# Mutating a minibinder against nucleoside 2-deoxyribosyltransferase

Target, nucleoside 2-deoxyribosyltransferase: MIGKIFEAPEFVEITGPLIFLAGPIQGAPQWHHDAIAIIRRLDRRVSIASPYRHKEPEGEFTEKMFNEQVDWETEYLNCAAQNGVILFWLAKEAKHSCKRAYAQTSRFELGEWKERTVRLSGTLIVGIEEGFTGARYILRRFMQDRPHVVIVNNLDELCHRAVHAVQFMDWSHK

Starting binder: MRKEMSKEARKYYFLVKAIQIKLIDLLYKRTTGKPFPSAPEVFDFTDEEYDKKFEELKKLLKAVRKKNRKLRRR

The two are predicted to dock like this:
Amino acid sequence: MIGKIFEAPEFVEITGPLIFLAGPIQGAPQWHHDAIAIIRRLDRRVSIASPYRHKEPEGEFTEKMFNEQVDWETEYLNCAAQNGVILFWLAKEAKHSCKRAYAQTSRFELGEWKERTVRLSGTLIVGIEEGFTGARYILRRFMQDRPHVVIVNNLDELCHRAVHAVQFMDWSHK
Amino acid sequence: MRKEMSKEARKYYFLVKAIQIKLIDLLYKRTTGKPFPSAPEVFDFTDEEYDKKFEELKKLLKAVRKKNRKLRRR
Repeated sequence: MIGKIFEAPEFVEITGPLIFLAGPIQGAPQWHHDAIAIIRRLDRRVSIASPYRHKEPEGEFTEKMFNEQVDWETEYLNCAAQNGVILFWLAKEAKHSCKRAYAQTSRFELGEWKERTVRLSGTLIVGIEEGFTGARYILRRFMQDRPHVVIVNNLDELCHRAVHAVQFMDWSHK
Repeated sequence: MRKEMSKEARKYYFLVKAIQIKLIDLLYKRTTGKPFPSAPEVFDFTDEEYDKKFEELKKLLKAVRKKNRKLRRR
């Protein structure tokens, strides 16, 4: 059975193990597309949750639309923590904006899920691309709090690790 | 009232994860012939030595998981 690609904000019933693609969207390269392609090539049975929207909503981005996005992300992150992997990729900034700091939401989410995956007994894998600002602090905090987490520097290895982790979960519970 | 994971329970949980990573690294190298780029520590084991280590880690994982589950119960 072929896994599904779930995209925000649509809630769809999940079948099979899930990989959630966490990381910067605004100002980042379109790495979600690359990650989906790699994962599908490695194991087409794995479902993928991607918060990246192919179509941007027109008009004002309302509080209701923001809440809907956050709720979607929370639901699928919990699903991936229970049956799958949270893949966190901190892509280097592709488009700089002097008006706001890059990846503010992703930095918050990584800190949250660094700890929540422990409570949920979930699997978190992390990659940080060279040139991502603030990486030293993140690496130090993971060394302190989650020393078992391997932090890689390229998306291809990160995707390979995610797929193999999902496959190992099925094997190890037998 | 919700209880936080004790320091001891957290230690055993991390041990579970460390053992799982080792098993994944061994399995990946065994099936692909190459280690992960970020884990260049390649065991110079024969296939027999790999099987022995793999089974040892599986048994250790089972034991540590059991202890972790007990530590996380009320």

All structures and binding outcomes here were computed, and none was measured in an experiment.

## Mutant 1

After S to A at position 38 and R to L at position 65, the interface was plausibly less stable than in the starting design. The binder's loop residue S38 had hydrogen-bonded to target E157 and R161, while R65, in the second helix, only grazed target S172. The mutant could not be placed reliably on the target. Losing the serine hydroxyl may have loosened the loop, but the two mutations were not tested separately.

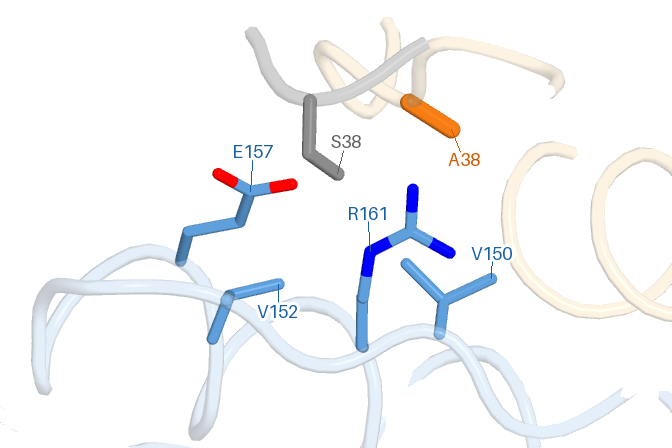
S to A at position 38, overlaid on the earlier pose, with the old side chain gray, the new one orange and target V150, V152, E157 and R161 blue. Only one of the repeated predictions is pictured each time, with dashes for its possible hydrogen bonds; the discussion ignores those that don't recur across predictions.

## Mutant 2

With F to G at position 43, affinity was estimated to be higher than that of the starting design. Neither residue at this loop position touched the target consistently, and binder F54 lost its contact with target W171, so the contacts did not explain the gain. Glycine may have let the loop adopt a more favorable shape. This became the best design so far, and G43 was carried forward.

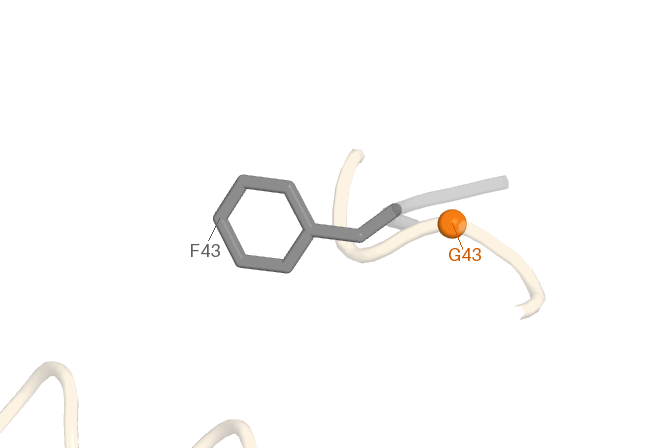
F to G at position 43, with the old binder overlaid on the new pose and no target residue near enough to draw.

## Mutant 3

F to M at position 14 and L to E at position 27 gave what was likely a poorer binder than the best design so far. Both sit in the first helix. F14 had rested against target R146 and H148, whereas M14 kept only H148. L27 had lain against target H164, but E27 found no lasting partner. A new backbone hydrogen bond from binder S38 to target E157 apparently did not make up for the lost packing. Both mutations were dropped.

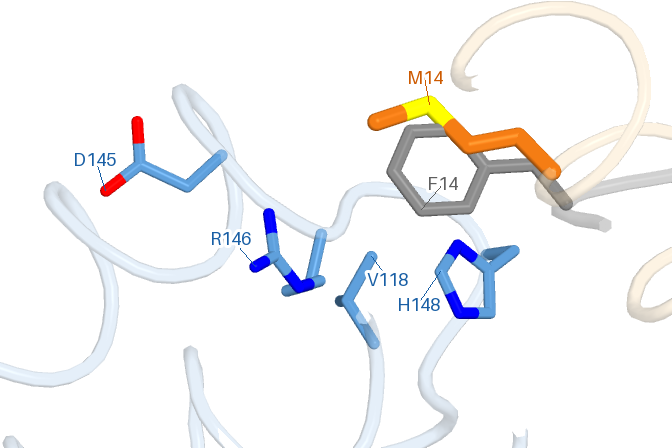
F to M at position 14, shown with target V118, D145, R146 and H148.

## Mutant 4

The interface was plausibly far less stable after L to K at position 27. Leucine had offered a nonpolar surface to the ring of target H164, and with lysine the model settled on no dependable binding arrangement. Together with the glutamate result, this suggested that a charge of either sign suited the position poorly. L27 stayed.

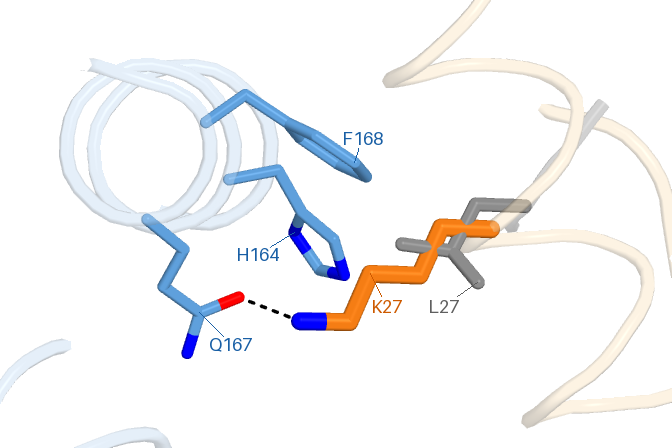
L to K at position 27, shown with target H164, Q167 and F168.

## Mutant 5

Combining F to V at position 14 with L to K at position 27 gave a lower estimated affinity than the best design so far. V14 touched target H148 but not R146, K27 lay against target W171 instead of H164, and binder S38 gained a backbone hydrogen bond to target E157. Lysine at 27 could therefore be accommodated, though away from leucine's partner. The contacts left unclear why the pair fared less badly than K27 alone. Neither mutation was kept.

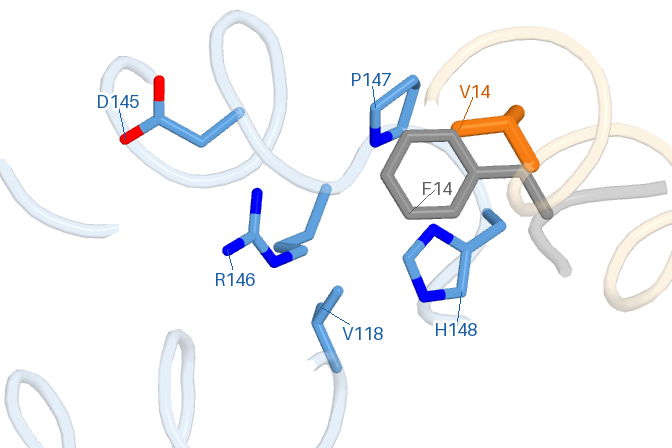
F to V at position 14, shown with target V118, D145, R146, P147 and H148.

## Mutant 6

R to E at position 10 likely made a poorer binder than the best design so far. From the first helix, R10 had formed a salt bridge with target E115 and leaned on V118. E10 only brushed target V118 and R146, although binder Y13 picked up a contact with target H148. Reversing the charge removed the salt bridge and probably put like charges near each other. R10 was retained.

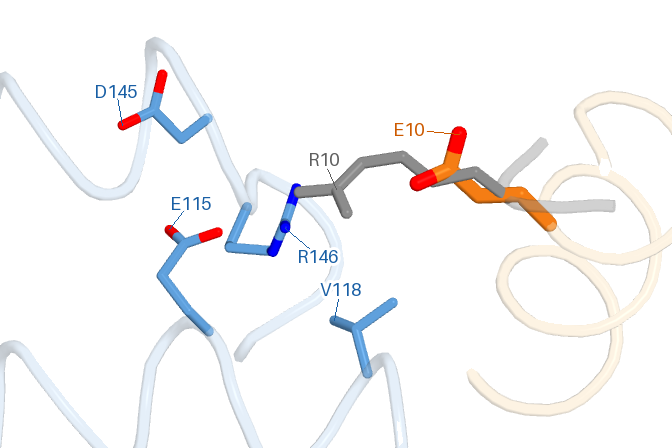
R to E at position 10, shown with target E115, V118, D145 and R146.

## Mutant 7

After K to L at position 17, the interface was plausibly much less stable. K17, in the first helix, had hydrogen-bonded to target T123 and the backbone of G122 while lying against H148. The mutant had no well-defined position on the target. Leucine can mimic part of lysine's hydrocarbon stem but not its amino group, so the missing hydrogen bonds were the probable cause. K17 was kept.

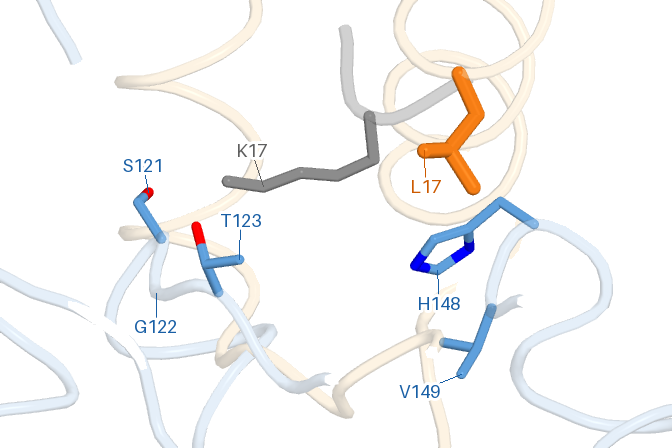
K to L at position 17, overlaid on the earlier pose, with target S121, G122, T123, H148 and V149.

## Mutant 8

The mutant with K to F at position 17 and F to D at position 36 had an estimated affinity far below that of the best design so far. No reliable complex emerged. Phenylalanine's side chain, like leucine's, cannot hydrogen-bond to target G122 or T123. The binder's loop residue F36 had covered target E157, H160 and R161, and aspartate replaced that broad ring with a small charged group. Either mutation could have been responsible, and both were discarded.

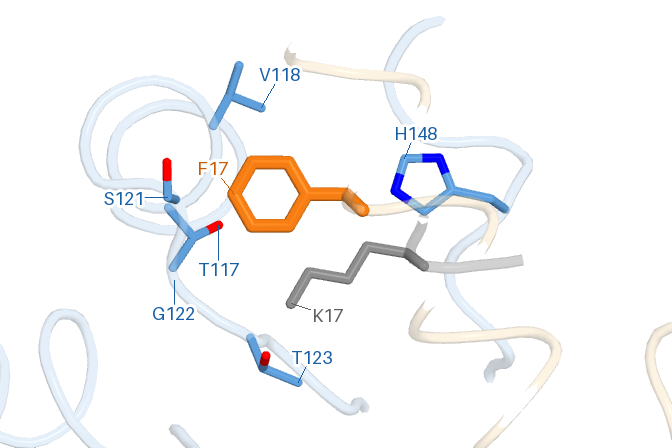
K to F at position 17, shown with target T117, V118, S121, G122, T123 and H148.

## Mutant 9

K to Y at position 58 produced a likely poorer binder than the best design so far. K58, in the second helix, had lain against target W171, whereas Y58 met target F168 instead. A flexible lysine can stretch along a tryptophan ring, and the stiffer tyrosine perhaps could not follow the same path. K58 stayed.

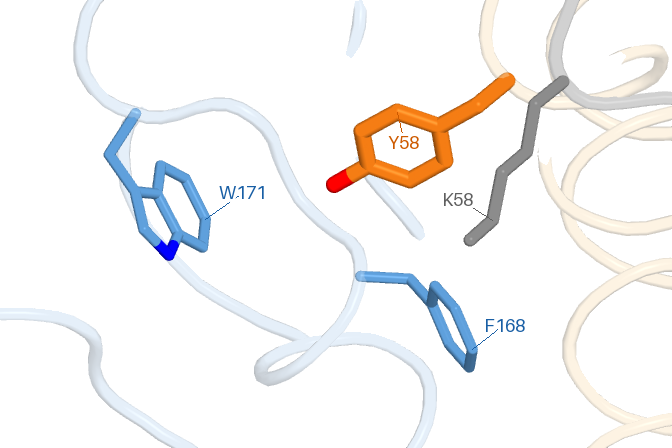
K to Y at position 58, shown with target F168 and W171.

## Mutant 10

The interface after F to W at position 14 and P to A at position 37 was plausibly far less stable. F14 had fitted against target R146 and H148, while the loop residue P37 had only skimmed target N154 and E157. The mutant's placement was uncertain. Tryptophan may have been too bulky, or alanine may have altered the loop beside binder F36, and the pair could not distinguish these explanations. Neither was kept.

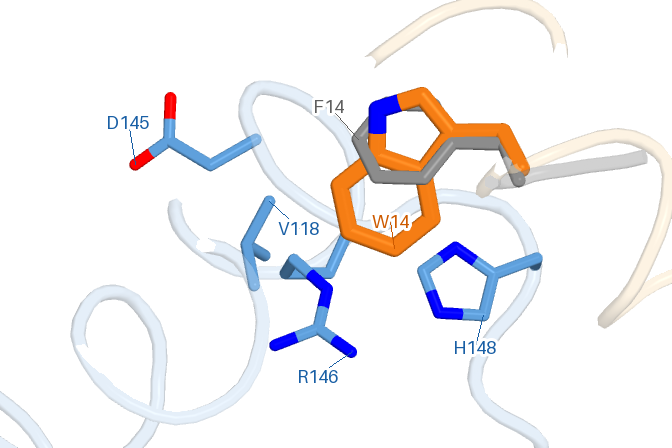
F to W at position 14, overlaid on the earlier pose, with target V118, D145, R146 and H148.

## Mutant 11

With F to Y at position 14 and F to L at position 36, affinity was estimated to be much lower than that of the best design so far. The model gave no trustworthy arrangement of the complex. Tyrosine added a hydroxyl to the ring that had faced target R146 and H148, and leucine removed the ring that had covered target E157, H160 and R161. Their effects could not be separated here, and both phenylalanines were retained.

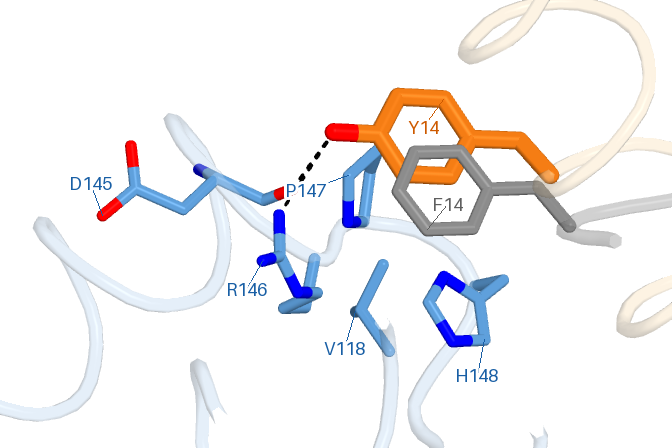
F to Y at position 14, shown with target V118, D145, R146, P147 and H148.

## Mutant 12

R to S at position 10 and R to E at position 72 likely gave a poorer binder than the best design so far. S10 made no persistent contact, losing the salt bridge to target E115. R72, late in the second helix, had hydrogen-bonded to target S121 and the backbone of V118 and R119, but E72 merely grazed S121. Glutamate cannot donate hydrogen bonds to backbone carbonyls as arginine can. Binder Y13 again gained target H148, apparently without offsetting these losses. Both mutations were dropped.

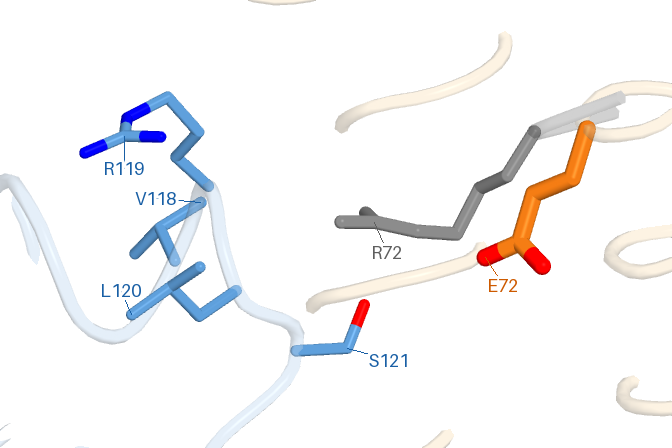
R to E at position 72, shown with target V118, R119, L120 and S121.

## Mutant 13

After R to E at position 2 and R to P at position 10, the interface was plausibly less stable. R2, in the opening loop, had lightly touched target R119, and E2 had no regular partner. P10 lost the salt bridge and only brushed target V118 and S121. Binder M5 also left target V118, and binder R72 lost its hydrogen bonds to the target backbone, while binder Y13 and F54 gained target H148 and F168, respectively. Proline may have disturbed the first helix, though its effect was not isolated. Neither mutation was kept.

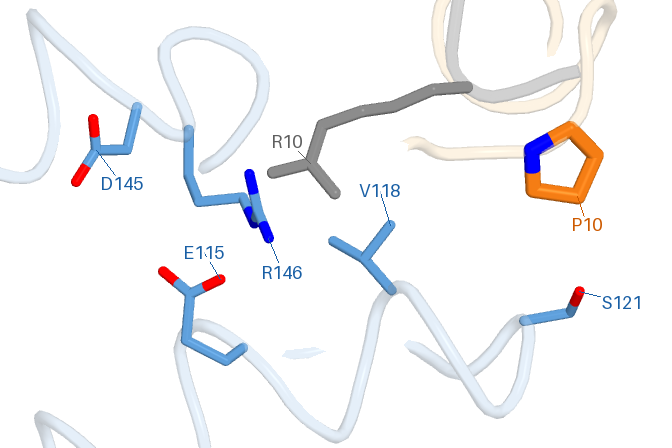
R to P at position 10, shown with target E115, V118, S121, D145 and R146.

## Mutant 14

F to V at position 14, on its own, gave an estimated affinity below that of the best design so far. V14 kept target H148 but lost R146, as it had in mutant 5. The short, branched side chain probably covered less of this patch than the flat phenyl ring. F14 stayed.

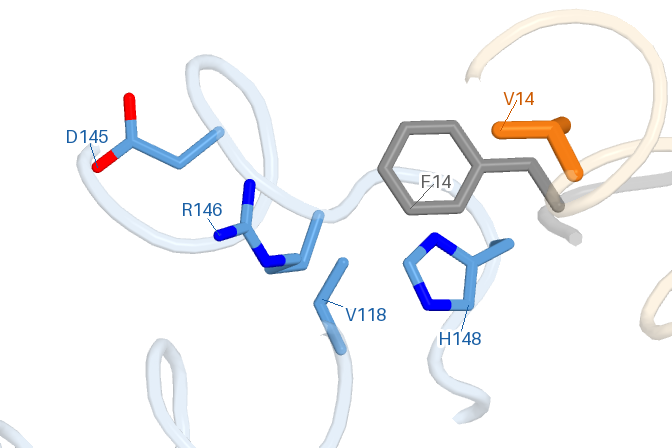
F to V at position 14, shown with target V118, D145, R146 and H148.

## Mutant 15

F to L at position 36, alone, likely made a far poorer binder than the best design so far. Without the ring against target E157, H160 and R161, the binder could not be positioned with confidence. Hydrophobicity alone thus seemed insufficient. This mutation could also have accounted for mutant 11, leaving the effect of Y14 unresolved. F36 was kept.

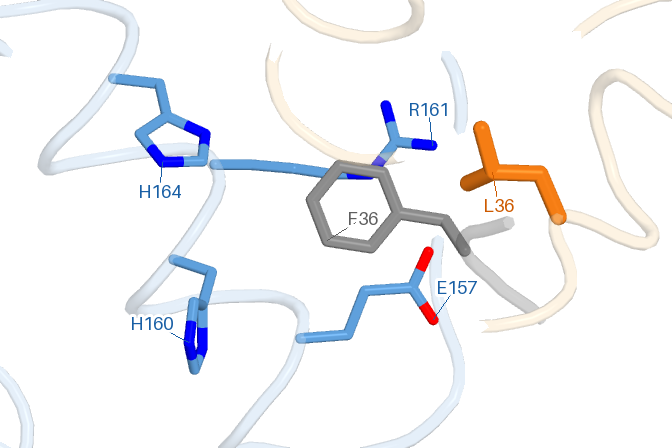
F to L at position 36, shown with target E157, H160, R161 and H164.

## Mutant 16

The interface was plausibly much less stable after F to Q at position 36. Again, no dependable complex was found. Glutamine could in principle hydrogen-bond to target E157, H160 or R161, but like leucine and aspartate it lacks an aromatic face. The patch seemed to favor a ring, which can lie flat against histidine and arginine side chains. F36 remained.

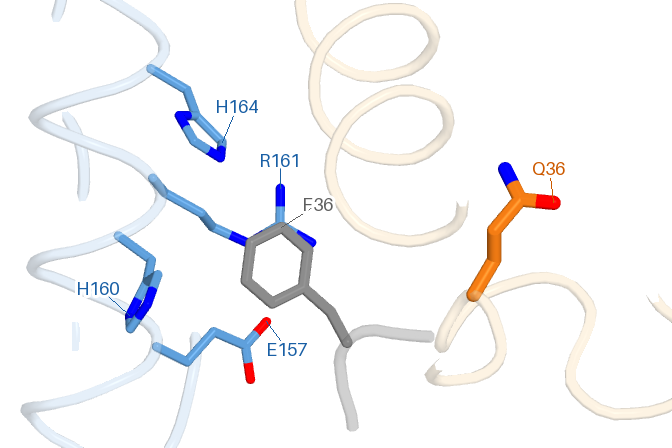
F to Q at position 36, overlaid on the earlier pose, with target E157, H160, R161 and H164.

## Mutant 17

With L to F at position 23 and P to S at position 37, affinity was estimated to be far higher than that of the best design so far. In the first helix, L23 had touched only target F168, whereas F23 spread across Q167, F168 and W171. In the loop, S37 replaced proline's glancing contacts with side-chain and backbone hydrogen bonds to target E157. Serine has both a hydroxyl and a backbone NH, which proline lacks.

Elsewhere, binder M5, I19 and I21 gained contacts with target R119, F168 and H148, respectively. Binder S38 lost its hydrogen bond to target E157, and binder R72 lost those to the backbone of target V118 and R119. Wider aromatic packing and a better-anchored loop were both reasonable explanations, but neither mutation could be credited alone. Both were kept.

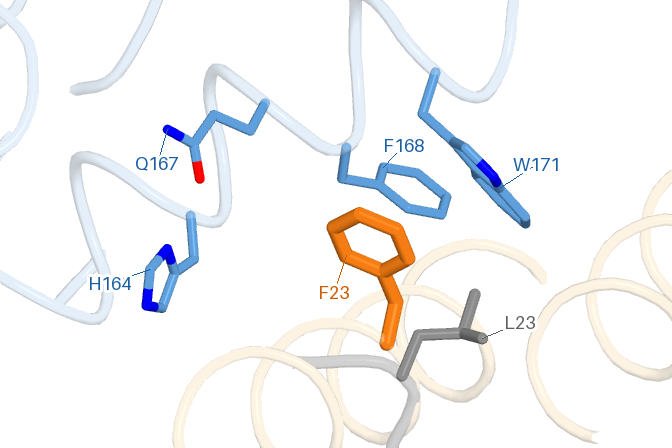
L to F at position 23, shown with target H164, Q167, F168 and W171.

## The final design

Mutant 17 was the best overall, with a confidently modelled interface and far better predicted binding than the start. It carried L to F at position 23, P to S at position 37 and F to G at position 43.

Final binder: MRKEMSKEARKYYFLVKAIQIKFIDLLYKRTTGKPFSSAPEVGDFTDEEYDKKFEELKKLLKAVRKKNRKLRRR

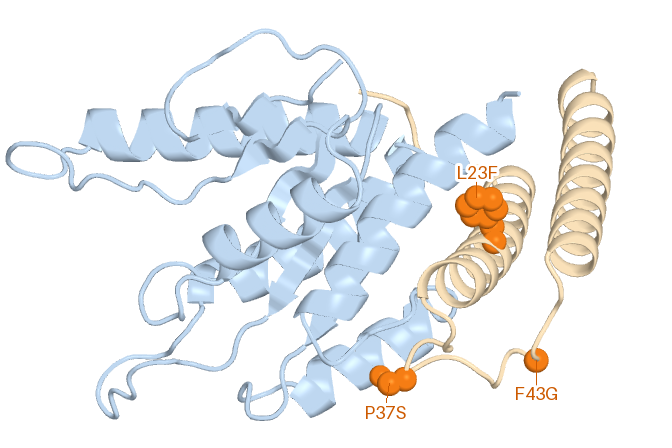
The whole final complex, with the target pale blue, the binder pale orange and side chains that differ from the start as orange spheres.

## What this target wants from a binder

The predictions favored a first helix with both polar and nonpolar anchors. At binder position 17 they favored lysine, donating hydrogen bonds to target G122 and T123. At 14 they favored phenylalanine against target H148, and at 27 leucine against target H164. Arginine was preferred at 10, although its salt bridge to target E115 was not among the final design's contacts. Binder Y13, I21, I24, Y28 and D25, the last salt-bridged to target R161, also lined the final interface but were never varied.

In the loop, the predictions strongly favored phenylalanine at binder position 36, over target E157, H160 and R161. The largest predicted gain paired a serine at 37, hydrogen-bonded to target E157, with an aromatic ring at 23, against target Q167, F168 and W171. Lysine was preferred to tyrosine at 58, beside target W171, and glycine was favored at 43 without touching the target consistently.

The predictions argued against nonaromatic residues at 36, hydrophobic replacements at 17, charges at 27, smaller side chains at 14 and giving up the positive charge at 10.